# Binding a helical face of Helicobacter phosphoribosylglycinamide formyltransferase

A leucine lies exposed on a helix of the target, Helicobacter phosphoribosylglycinamide formyltransferase, with a lysine one turn before it and an arginine two turns after. A 91-residue minibinder rests its third helix along this face. All structures and outcomes here are computed predictions, and none is a measurement.

Target sequence: MGQTINVVILASGNGTNMENLVLSLHNKTITQAMRQNGVNLTKNSTTKDKAPLQTSPNAFIINSETIQDSMLAKDPLINVLSIVSDNKDAHALHRAKRLGLPTQIIDSTDKSRQEFDKALLLYLTSLEREYGLNCILLAGFMRILGAEFLERLKHIRILNIHPSFLPLHKGLNGIEKSYADSNDFGGVSVHFVTKELDSGMIILQEKIQKIPNESLEDFTQRVHDVEYRLYPQAFLKAFAQGIHNV

Starting binder: HFNAKPYVDFNLAPADVKSPEYIRRFFESFSKFLASFAKFLEEYERRRDETGDEGNLTEEQRKERRLDEKDLELNLLYLELYSDQLAKIQQ

Folding the sequences together gives this model.
């Protein structure tokens, strides 16, 4: 039996990014997921200065010489162990059940941040004990994880996606603020989670050129479309290249 | 092999932590947990004594030690949760 990358996804709301991560990554090997998500492996550039035009504008290229040796040799299977929500009413839970995935509710009502973090930590450590746990993906998860929680899980990669070109527009309403600002772009950023909000090392990010006279609704949809592509790509980059939060 | 699932559900906020019924259930659960944790610690130590120096461990013995370390971590987390709840009762 081959190696496995075990993942838990946290969601508080509608769960569209969670669903996309499952469809893009779950039950696929790293190389299968890379092919299906437009992550291409190349060796060093040729000596010719002509670059071929990309046939897929969404392709992301990794130099194969930057990939960890163990990742190429083992080609582990990506496995989503569980979908966790802090909100018993989250639509994400309904999506997860339709996808055939285990769910866990850790209700945040009437819990302090520390109480919630300990309950979550207990659940995640029990999963790690039984199956192993390599990564936590925040997908519309609305709670801030505390410093002690992050310290106890420092050996596990924790990723988040933010709908702006960080460091622009940290915090709430990143899409609306990007739309309204004087720049000609918005963006999407995937980063490691630290105790400071939206401030961890960037794994992958993309600018989104604004379109004159575009509605906020249409801009928002374009941001979501980039999120659906970029989050799986950033996950695959982090694991293929052995990137950790320092 | 560890199974220290708490009798008291820490994920639910109790309506009144000072009710005699809740306090009784809490201390029943805590007592069972402490007995289980003490037994785990005896077996944890015995397994370490039986396998000797870490430098001579097989891969199966190393896996068993990693599982023991996770079980110890889980017991310590349960102890923290019991301690937090006890503090609420004492307020």
């Amino acid at each position: 039996m081959g190696q496995t990358i075990n993942v838990v996804i946290l969601a508080s709301g509608n769960g569209t990014n969670m669903e996309n991560l499952v469809l893009s990554l779950h039950n696929k090997t790293i190389t299968q997921a890379m092919r299906q998500n437009g992550v291409n492996l190349t060796k060093n550039s040729t000596t010719k200065d002509k670059a071929p035009l990309q046939t897929s504008p969404n392709a992301f290229i990794i130099n194969s010489e930057t990939i960890q040796d163990s990742m190429l040799a083992k080609d582990p299977l990506i496995n989503v162990l569980s979908i966790v929500s802090d909100n018993k009413d989250a639509h994400a839970l309904h999506r997860a059940k339709r996808l055939g995935l285990p769910t866990q509710i850790i209700d945040s009502t009437d819990k302090s941040r520390q109480e919630f973090d300990k309950a979550l930590l207990l659940y995640l450590t029990s999963l790690e004990r039984e199956y192993g746990l390599n990564c936590i993906l925040l997908a519309g998860f609305m709670r801030i994880l505390g410093a002690e929680f992050l310290e106890r899980l420092k050996h596990i990669r924790i990723l988040n996606i933010h709908p702006s070109f960080l460091p622009l527009h940290k915090g709430l309403n990143g899409i609306e603020k990007s739309y309204a600002d004087s720049n000609d772009f918005g963006g999407v950023s995937v980063h490691f989670v630290t105790k400071e909000l939206d401030s961890g090392m960037i794994i992958l990010q993309e600018k989104i050129q604004k379109i004159p006279n575009e509605s906020l609704e249409d801009f928002t949809q374009r941001v979501h479309d980039v999120e659906y592509r970029l989050y799986p790509q950033a996950f695959l980059k982090a694991f293929a290249q052995g990137i950790h939060n320092v | 092999h560890f199974n220290a699932k708490p009798y008291v559900d820490f994920n639910l906020a109790p309506a009144d932590v000072k009710s005699p019924e809740y306090i009784r259930r809490f201390f029943e659960s805590f007592s069972k947990f402490l007995a289980s944790f003490a037994k785990f610690l005896e077996e944890y130590e015995r397994r370490r004594d039986e396998t000797g120096d870490e430098g001579n461990l097989t891969e199966e013995q190393r896996k068993e030690r990693r599982l023991d370390e996770k079980d110890l971590e889980l017991n310590l987390l349960y102890l923290e949760l019991y301690s937090d709840q006890l503090a609420k009762i004492q307020q």

The exposed leucine is Leu122; every residue numbered above 100 here is the target's, and the rest are the binder's. At the start, Leu77 and Tyr78 cover Leu122, flanked by Leu74 and Leu81. Salt bridges join Lys70 to Glu128, Asp71 to Arg129, Glu80 to Lys118 and Arg152, Asp84 to Lys118, and Lys88 to Glu115. Each variant is made from and ranked against the parent, the best design so far.

## 1. Positions 2, 81 and 84

Applied to the parent, tyrosine in place of Phe2, tryptophan in place of Leu81 and asparagine in place of Asp84 disfavor predicted binding. In the parent, Phe2 grazes Arg129, while Leu81 and Asp84 both engage Lys118. The variant has no reliable pose; added bulk and lost charge beside Lys118 may both contribute.

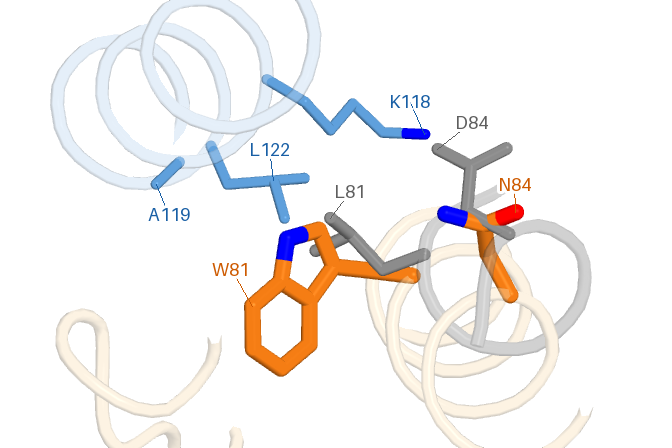
Tryptophan in place of Leu81 and asparagine in place of Asp84, with old side chains gray, new ones orange, and target Lys118, Ala119 and Leu122 blue. Throughout, dashed lines are the polar contacts of just the one model drawn; the description keeps to bonds found in a majority of the models.

## 2. Positions 78 and 85

According to the prediction, the variant with leucine in place of Tyr78 and arginine in place of Gln85 binds better than the parent. Leu78 still covers Leu122, and Arg85 pairs with Glu115, though near the like-charged Lys111, where glutamine had no steady partner. The binder shifts, bringing Leu81 onto Ala119 and Glu73 off Thr125. Either change could be responsible, and both carry forward.

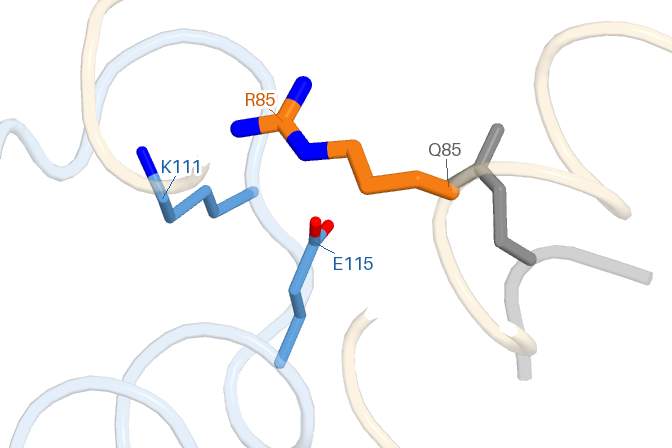
Arginine in place of Gln85, with target Lys111 and Glu115.

## 3. Positions 77, 84 and 88

Valine in place of Leu77, tyrosine in place of Asp84 and asparagine in place of Lys88 are predicted to weaken binding greatly. No dependable pose emerges. The changes shorten a side chain lying against Lys118, Leu121 and Leu122 and remove the charges paired with Lys118 and Glu115, any of which could matter.

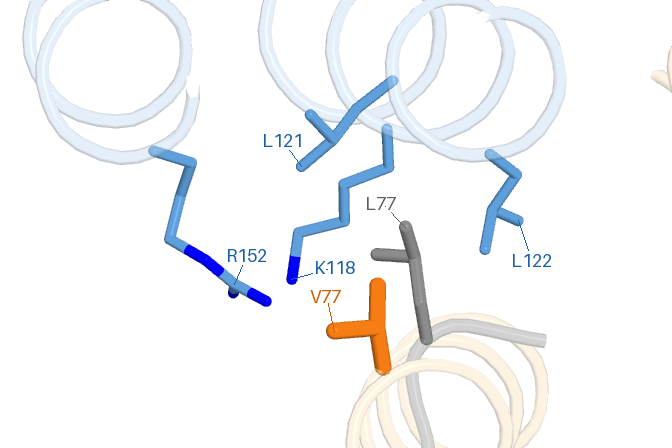
Valine in place of Leu77, with target Lys118, Leu121, Leu122 and Arg152.

## 4. Positions 74 and 77

Applied to the parent, glutamine in place of Leu74 and tyrosine in place of Leu77 strongly disfavor modelled binding. The parent's Leu74 rests on Thr125, and Leu77 on Lys118, Leu121 and Leu122. More polar or bulkier groups may fit this surface poorly, though the variant's placement is uncertain.

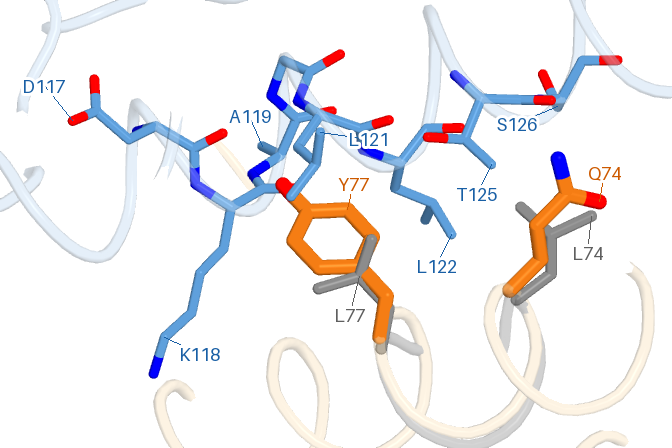
Tyrosine in place of Leu77 and glutamine in place of Leu74, laid onto the parent's pose near target Leu121, Leu122 and Thr125.

## 5. Position 81

The variant with glutamate in place of Leu81 is expected to bind far worse than the parent. Leu81 nestles among Lys118, Ala119 and Leu122, and the variant finds no convincing pose. Burying a carboxylate there probably costs more than the nearby lysine can repay.

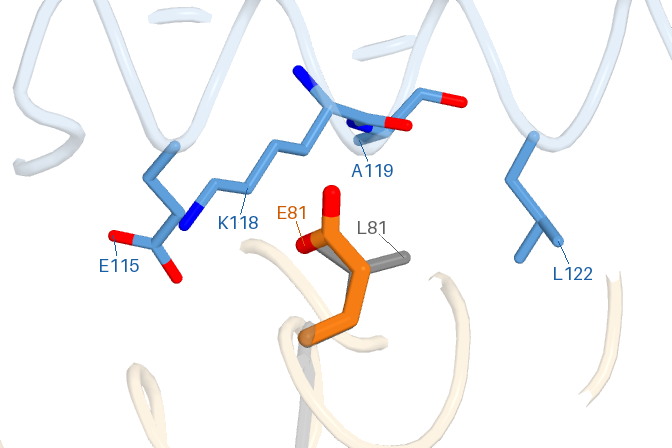
Glutamate in place of Leu81, laid onto the parent's pose near target Glu115, Lys118, Ala119 and Leu122.

## 6. Positions 67 and 74

Isoleucine in place of Leu67 and phenylalanine in place of Leu74 are predicted to weaken binding sharply. The parent's leucines touch Arg129 and Thr125, respectively. Both replacements are nonpolar, which suggests a problem of shape, but no trustworthy pose shows where it lies.

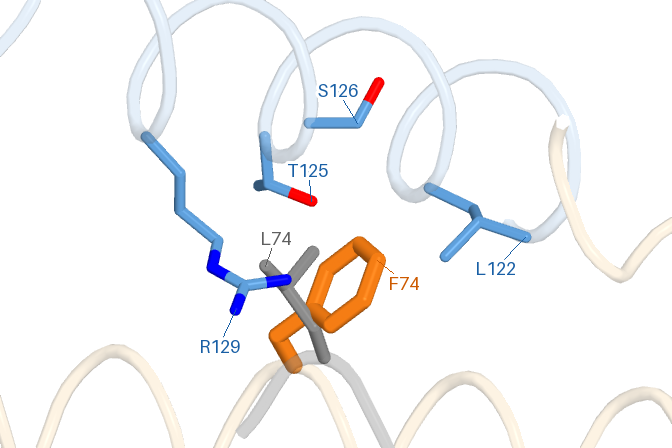
Phenylalanine in place of Leu74, with target Leu122, Thr125, Ser126 and Arg129.

## 7. Positions 35, 42 and 76

Applied to the parent, glutamate in place of Ala35, proline in place of Glu42 and phenylalanine in place of Leu76 strongly favor predicted binding. None of these positions, in the second and third helices, steadily touches the target before or after, so their contacts do not explain the gain. The effect may be indirect: the pose shifts, Ala4 leaves Leu122, and the first helix sets Val8 on Ser126 and Leu12 on Tyr123. All three changes carry forward.

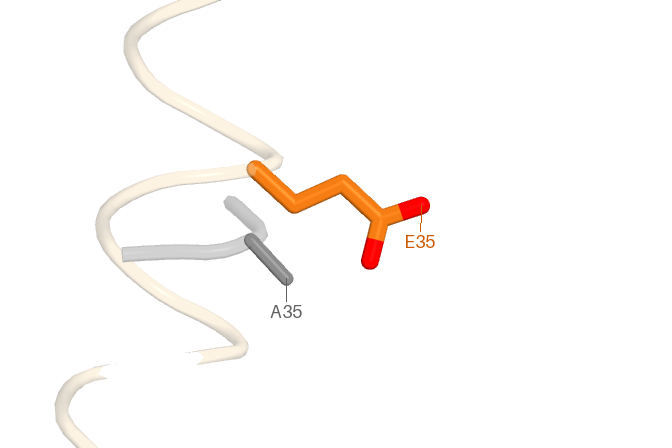
Glutamate in place of Ala35, with no target residue near enough to draw.

## 8. Position 80

According to the prediction, the variant with asparagine in place of Glu80 binds far worse than the parent. It has no reliable pose, which Glu80's glancing contacts with Lys118 and Arg152 hardly explain. Longer-range attraction to those positive charges may matter.

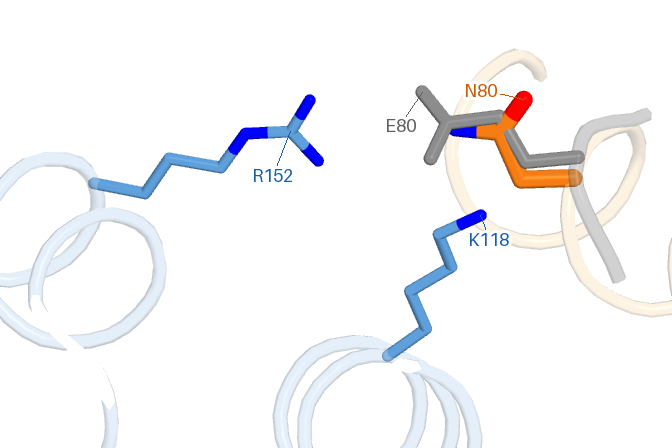
Asparagine in place of Glu80, laid onto the parent's pose near target Lys118 and Arg152.

## 9. Positions 67, 71 and 84

Tryptophan in place of Leu67, tyrosine in place of Asp71 and glutamate in place of Asp84 are predicted to weaken binding greatly. In the parent, Leu67 leans on Arg129 while Asp71 pairs with its charge. Two aromatics could crowd that arginine and cannot supply the salt bridge, and the longer acid may meet Lys118 differently. The new pose is unresolved.

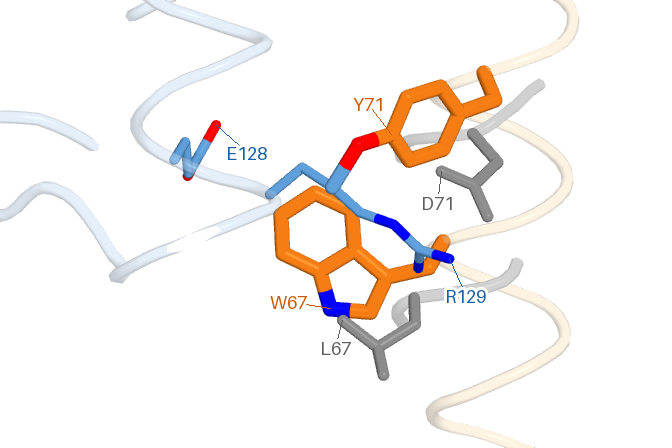
Tryptophan in place of Leu67 and tyrosine in place of Asp71, with target Glu128 and Arg129.

## 10. Position 84

Applied alone to the parent, asparagine in place of Asp84 strongly disfavors computed binding, leaving no dependable pose. Asp84 pairs with Lys118 while sitting near the like-charged Glu115. Asparagine keeps the size and drops the charge, so the salt bridge appears to outweigh that repulsion.

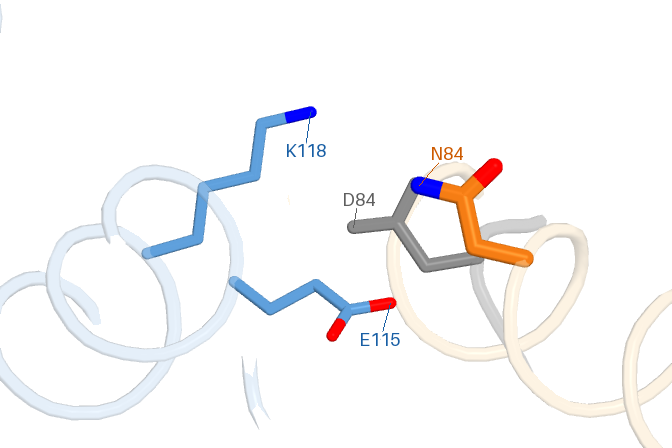
Asparagine in place of Asp84, with target Glu115 and Lys118.

## 11. Positions 67, 73 and 77

The variant with isoleucine in place of Leu67, aspartate in place of Glu73 and proline in place of Leu77 is expected to bind far worse than the parent. Its placement is uncertain. In the parent, Leu67 meets Arg129, Glu73 meets Thr125, and Leu77 spans Leu121, Leu122 and Thr125. A mid-helix proline is a likely cause, though not tested alone.

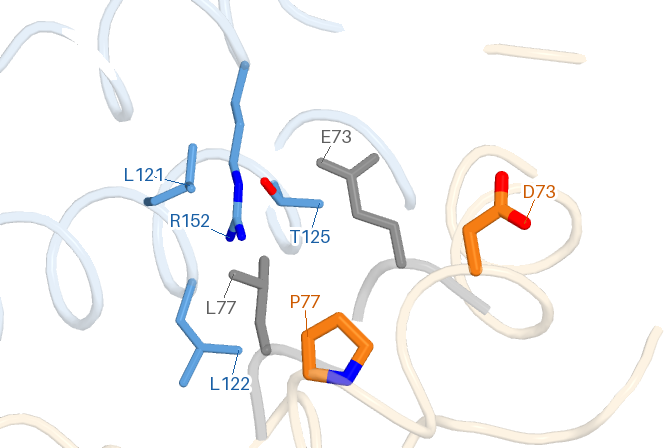
Proline in place of Leu77 and aspartate in place of Glu73, laid onto the parent's pose near target Leu121, Leu122, Thr125 and Arg152.

## 12. Position 8

Tryptophan in place of Val8 is predicted to weaken binding severely. The valine lies against Leu122 and Ser126, whereas tryptophan finds no lasting partner. The binder moves and Leu12 loses Ile106, Ala119 and Tyr123, suggesting that the large ring displaces the first helix.

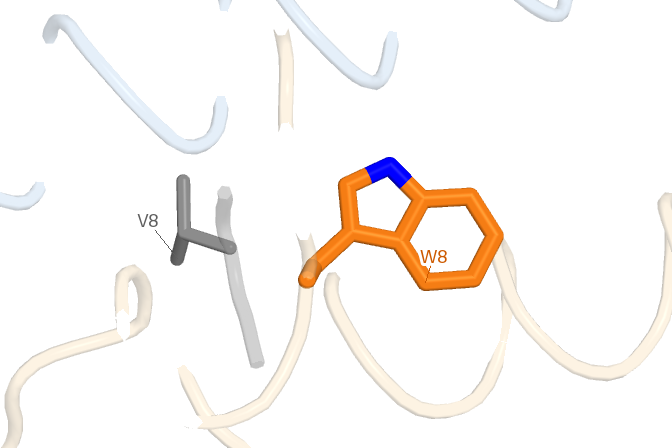
Tryptophan in place of Val8, with the parent laid onto the new pose and no target residue near enough to draw.

## 13. Positions 8, 77 and 78

Applied to the parent, proline in place of Val8, tyrosine in place of Leu77 and phenylalanine in place of Leu78 strongly disfavor predicted binding. All three parent residues touch Leu122, and no convincing pose survives. Crowding there or distortion of the first helix could be responsible.

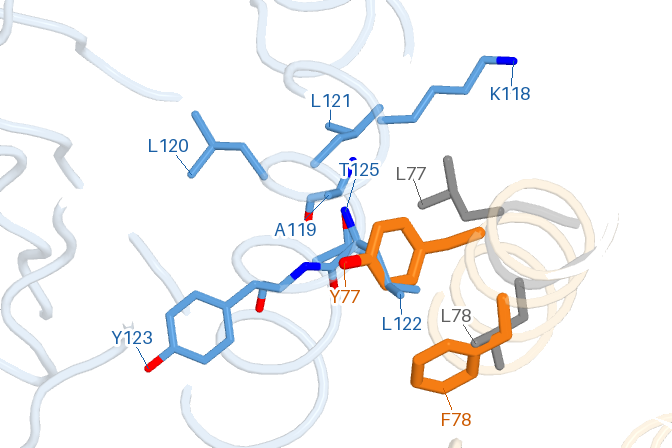
Tyrosine in place of Leu77 and phenylalanine in place of Leu78, laid onto the parent's pose near target Leu121, Leu122 and Thr125.

## 14. Positions 66, 67 and 90

According to the prediction, the variant with glutamate in place of Arg66, asparagine in place of Leu67 and leucine in place of Gln90 binds far worse than the parent. Asn67 keeps the contact with Arg129 and adds a backbone hydrogen bond, while positions 66 and 90 have no steady partner in either design. The loss may instead reflect a shifted pose that takes Val8 off Leu122 and Ser126.

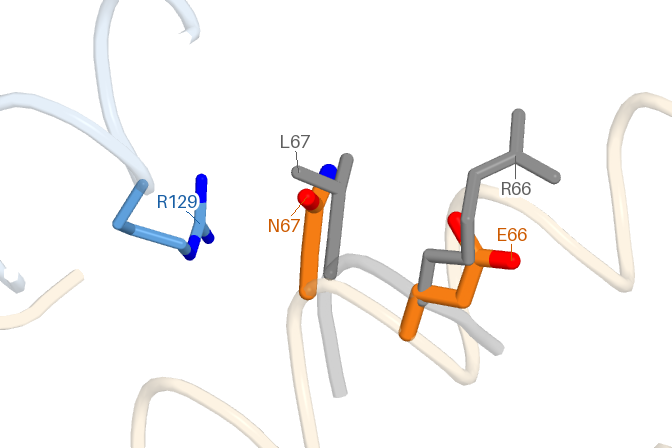
Asparagine in place of Leu67 and glutamate in place of Arg66, with target Arg129.

## 15. Position 74

Proline in place of Leu74 is predicted to weaken binding greatly, with no trustworthy pose. Leu74 reaches across Thr125, Ser126 and Arg129. Proline probably gives up that coverage and, lacking a backbone amide hydrogen, disrupts the third helix.

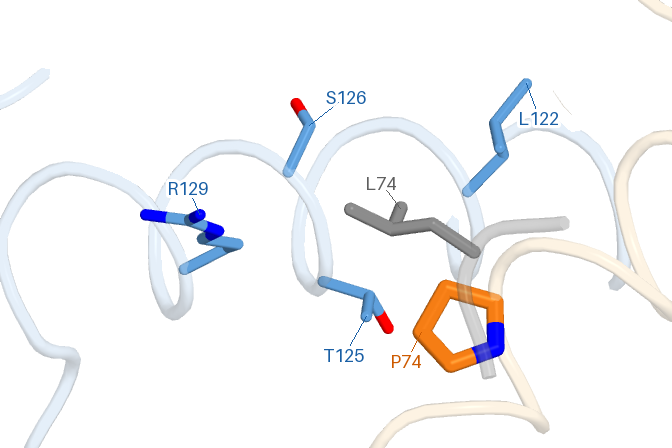
Proline in place of Leu74, laid onto the parent's pose near target Leu122, Thr125, Ser126 and Arg129.

## 16. Positions 11 and 74

Applied to the parent, glutamine in place of Asn11 and phenylalanine in place of Leu74 are roughly neutral for predicted binding. Gln11 settles on Leu122, which asparagine only grazes, and Phe74 adds Leu122 to the leucine's contacts. Offsetting this, perhaps, Leu67 leaves Arg129 and Lys70 loses Thr125 and Glu128. Phenylalanine can thus fit in this setting, but the parent stays.

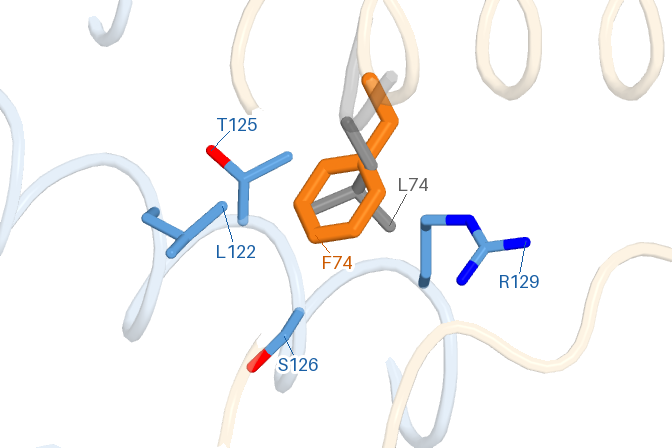
Phenylalanine in place of Leu74, with target Leu122, Thr125, Ser126 and Arg129.

## 17. Position 11

The variant with leucine in place of Asn11 is expected to bind better than the parent. A marginal contact with Leu122 becomes nonpolar packing, which probably outweighs Val8 leaving Ser126 and Leu12 leaving Ile106. The change carries forward.

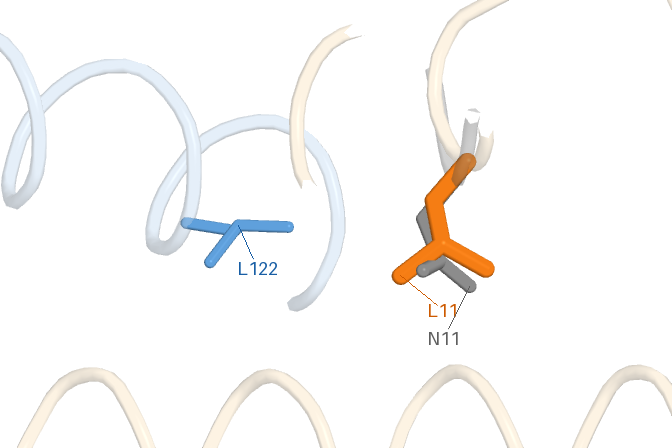
Leucine in place of Asn11, with target Leu122.

## 18. Position 15

Proline in place of Ala15 is predicted to leave binding about the same. Neither residue at this loop position makes steady contact with the target, and the parent is kept.

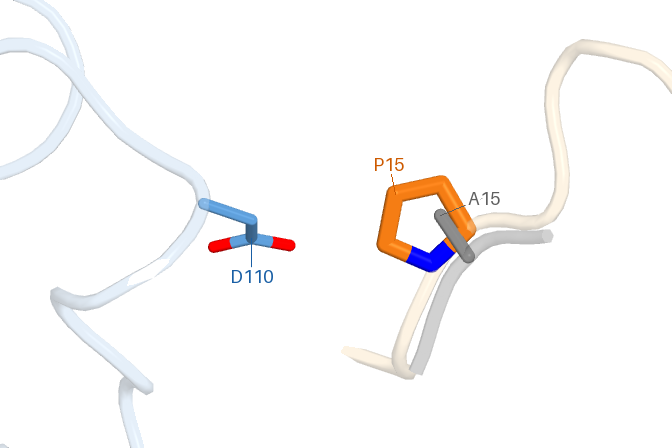
Proline in place of Ala15, with target Asp110.

## The best design and what the target wants

Variant 17 ranks highest, with predicted binding far better than the start. It differs from the start in carrying Leu11, Glu35, Pro42, Phe76, Leu78 and Arg85, and its interface is modelled with confidence.

Final binder: HFNAKPYVDFLLAPADVKSPEYIRRFFESFSKFLESFAKFLPEYERRRDETGDEGNLTEEQRKERRLDEKDLELNFLLLELYSDRLAKIQQ

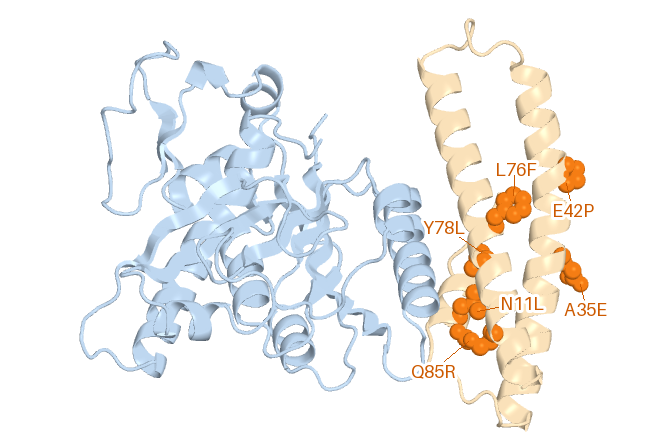
The final complex, with the target pale blue, the binder pale orange and side chains that differ from the start as orange spheres.

The predictions favor aliphatic side chains around target Leu122: Val8 and Leu11 from the first helix, and Leu77, Leu78 and Leu81 from the third. Leu12 extends this patch to Ala119 and Tyr123, and Leu74 and Leu67 extend it toward Arg129.

Around the patch, they favor complementary charges. The clearest evidence is for acids at 80 and 84 near Lys118, each tested alone. The pairs of Asp71 with Arg129, Lys70 with Glu128, Glu73 with Arg152 and Lys88 with Glu115 complete the final interface, though none is tested separately.

They disfavor an acid at 81, tryptophan at 8, asparagine at 80 or 84, and proline in the contacting stretch of the third helix. Positions away from the interface also deserve attention, since changes there can move the modelled pose and alter how the first helix meets the target.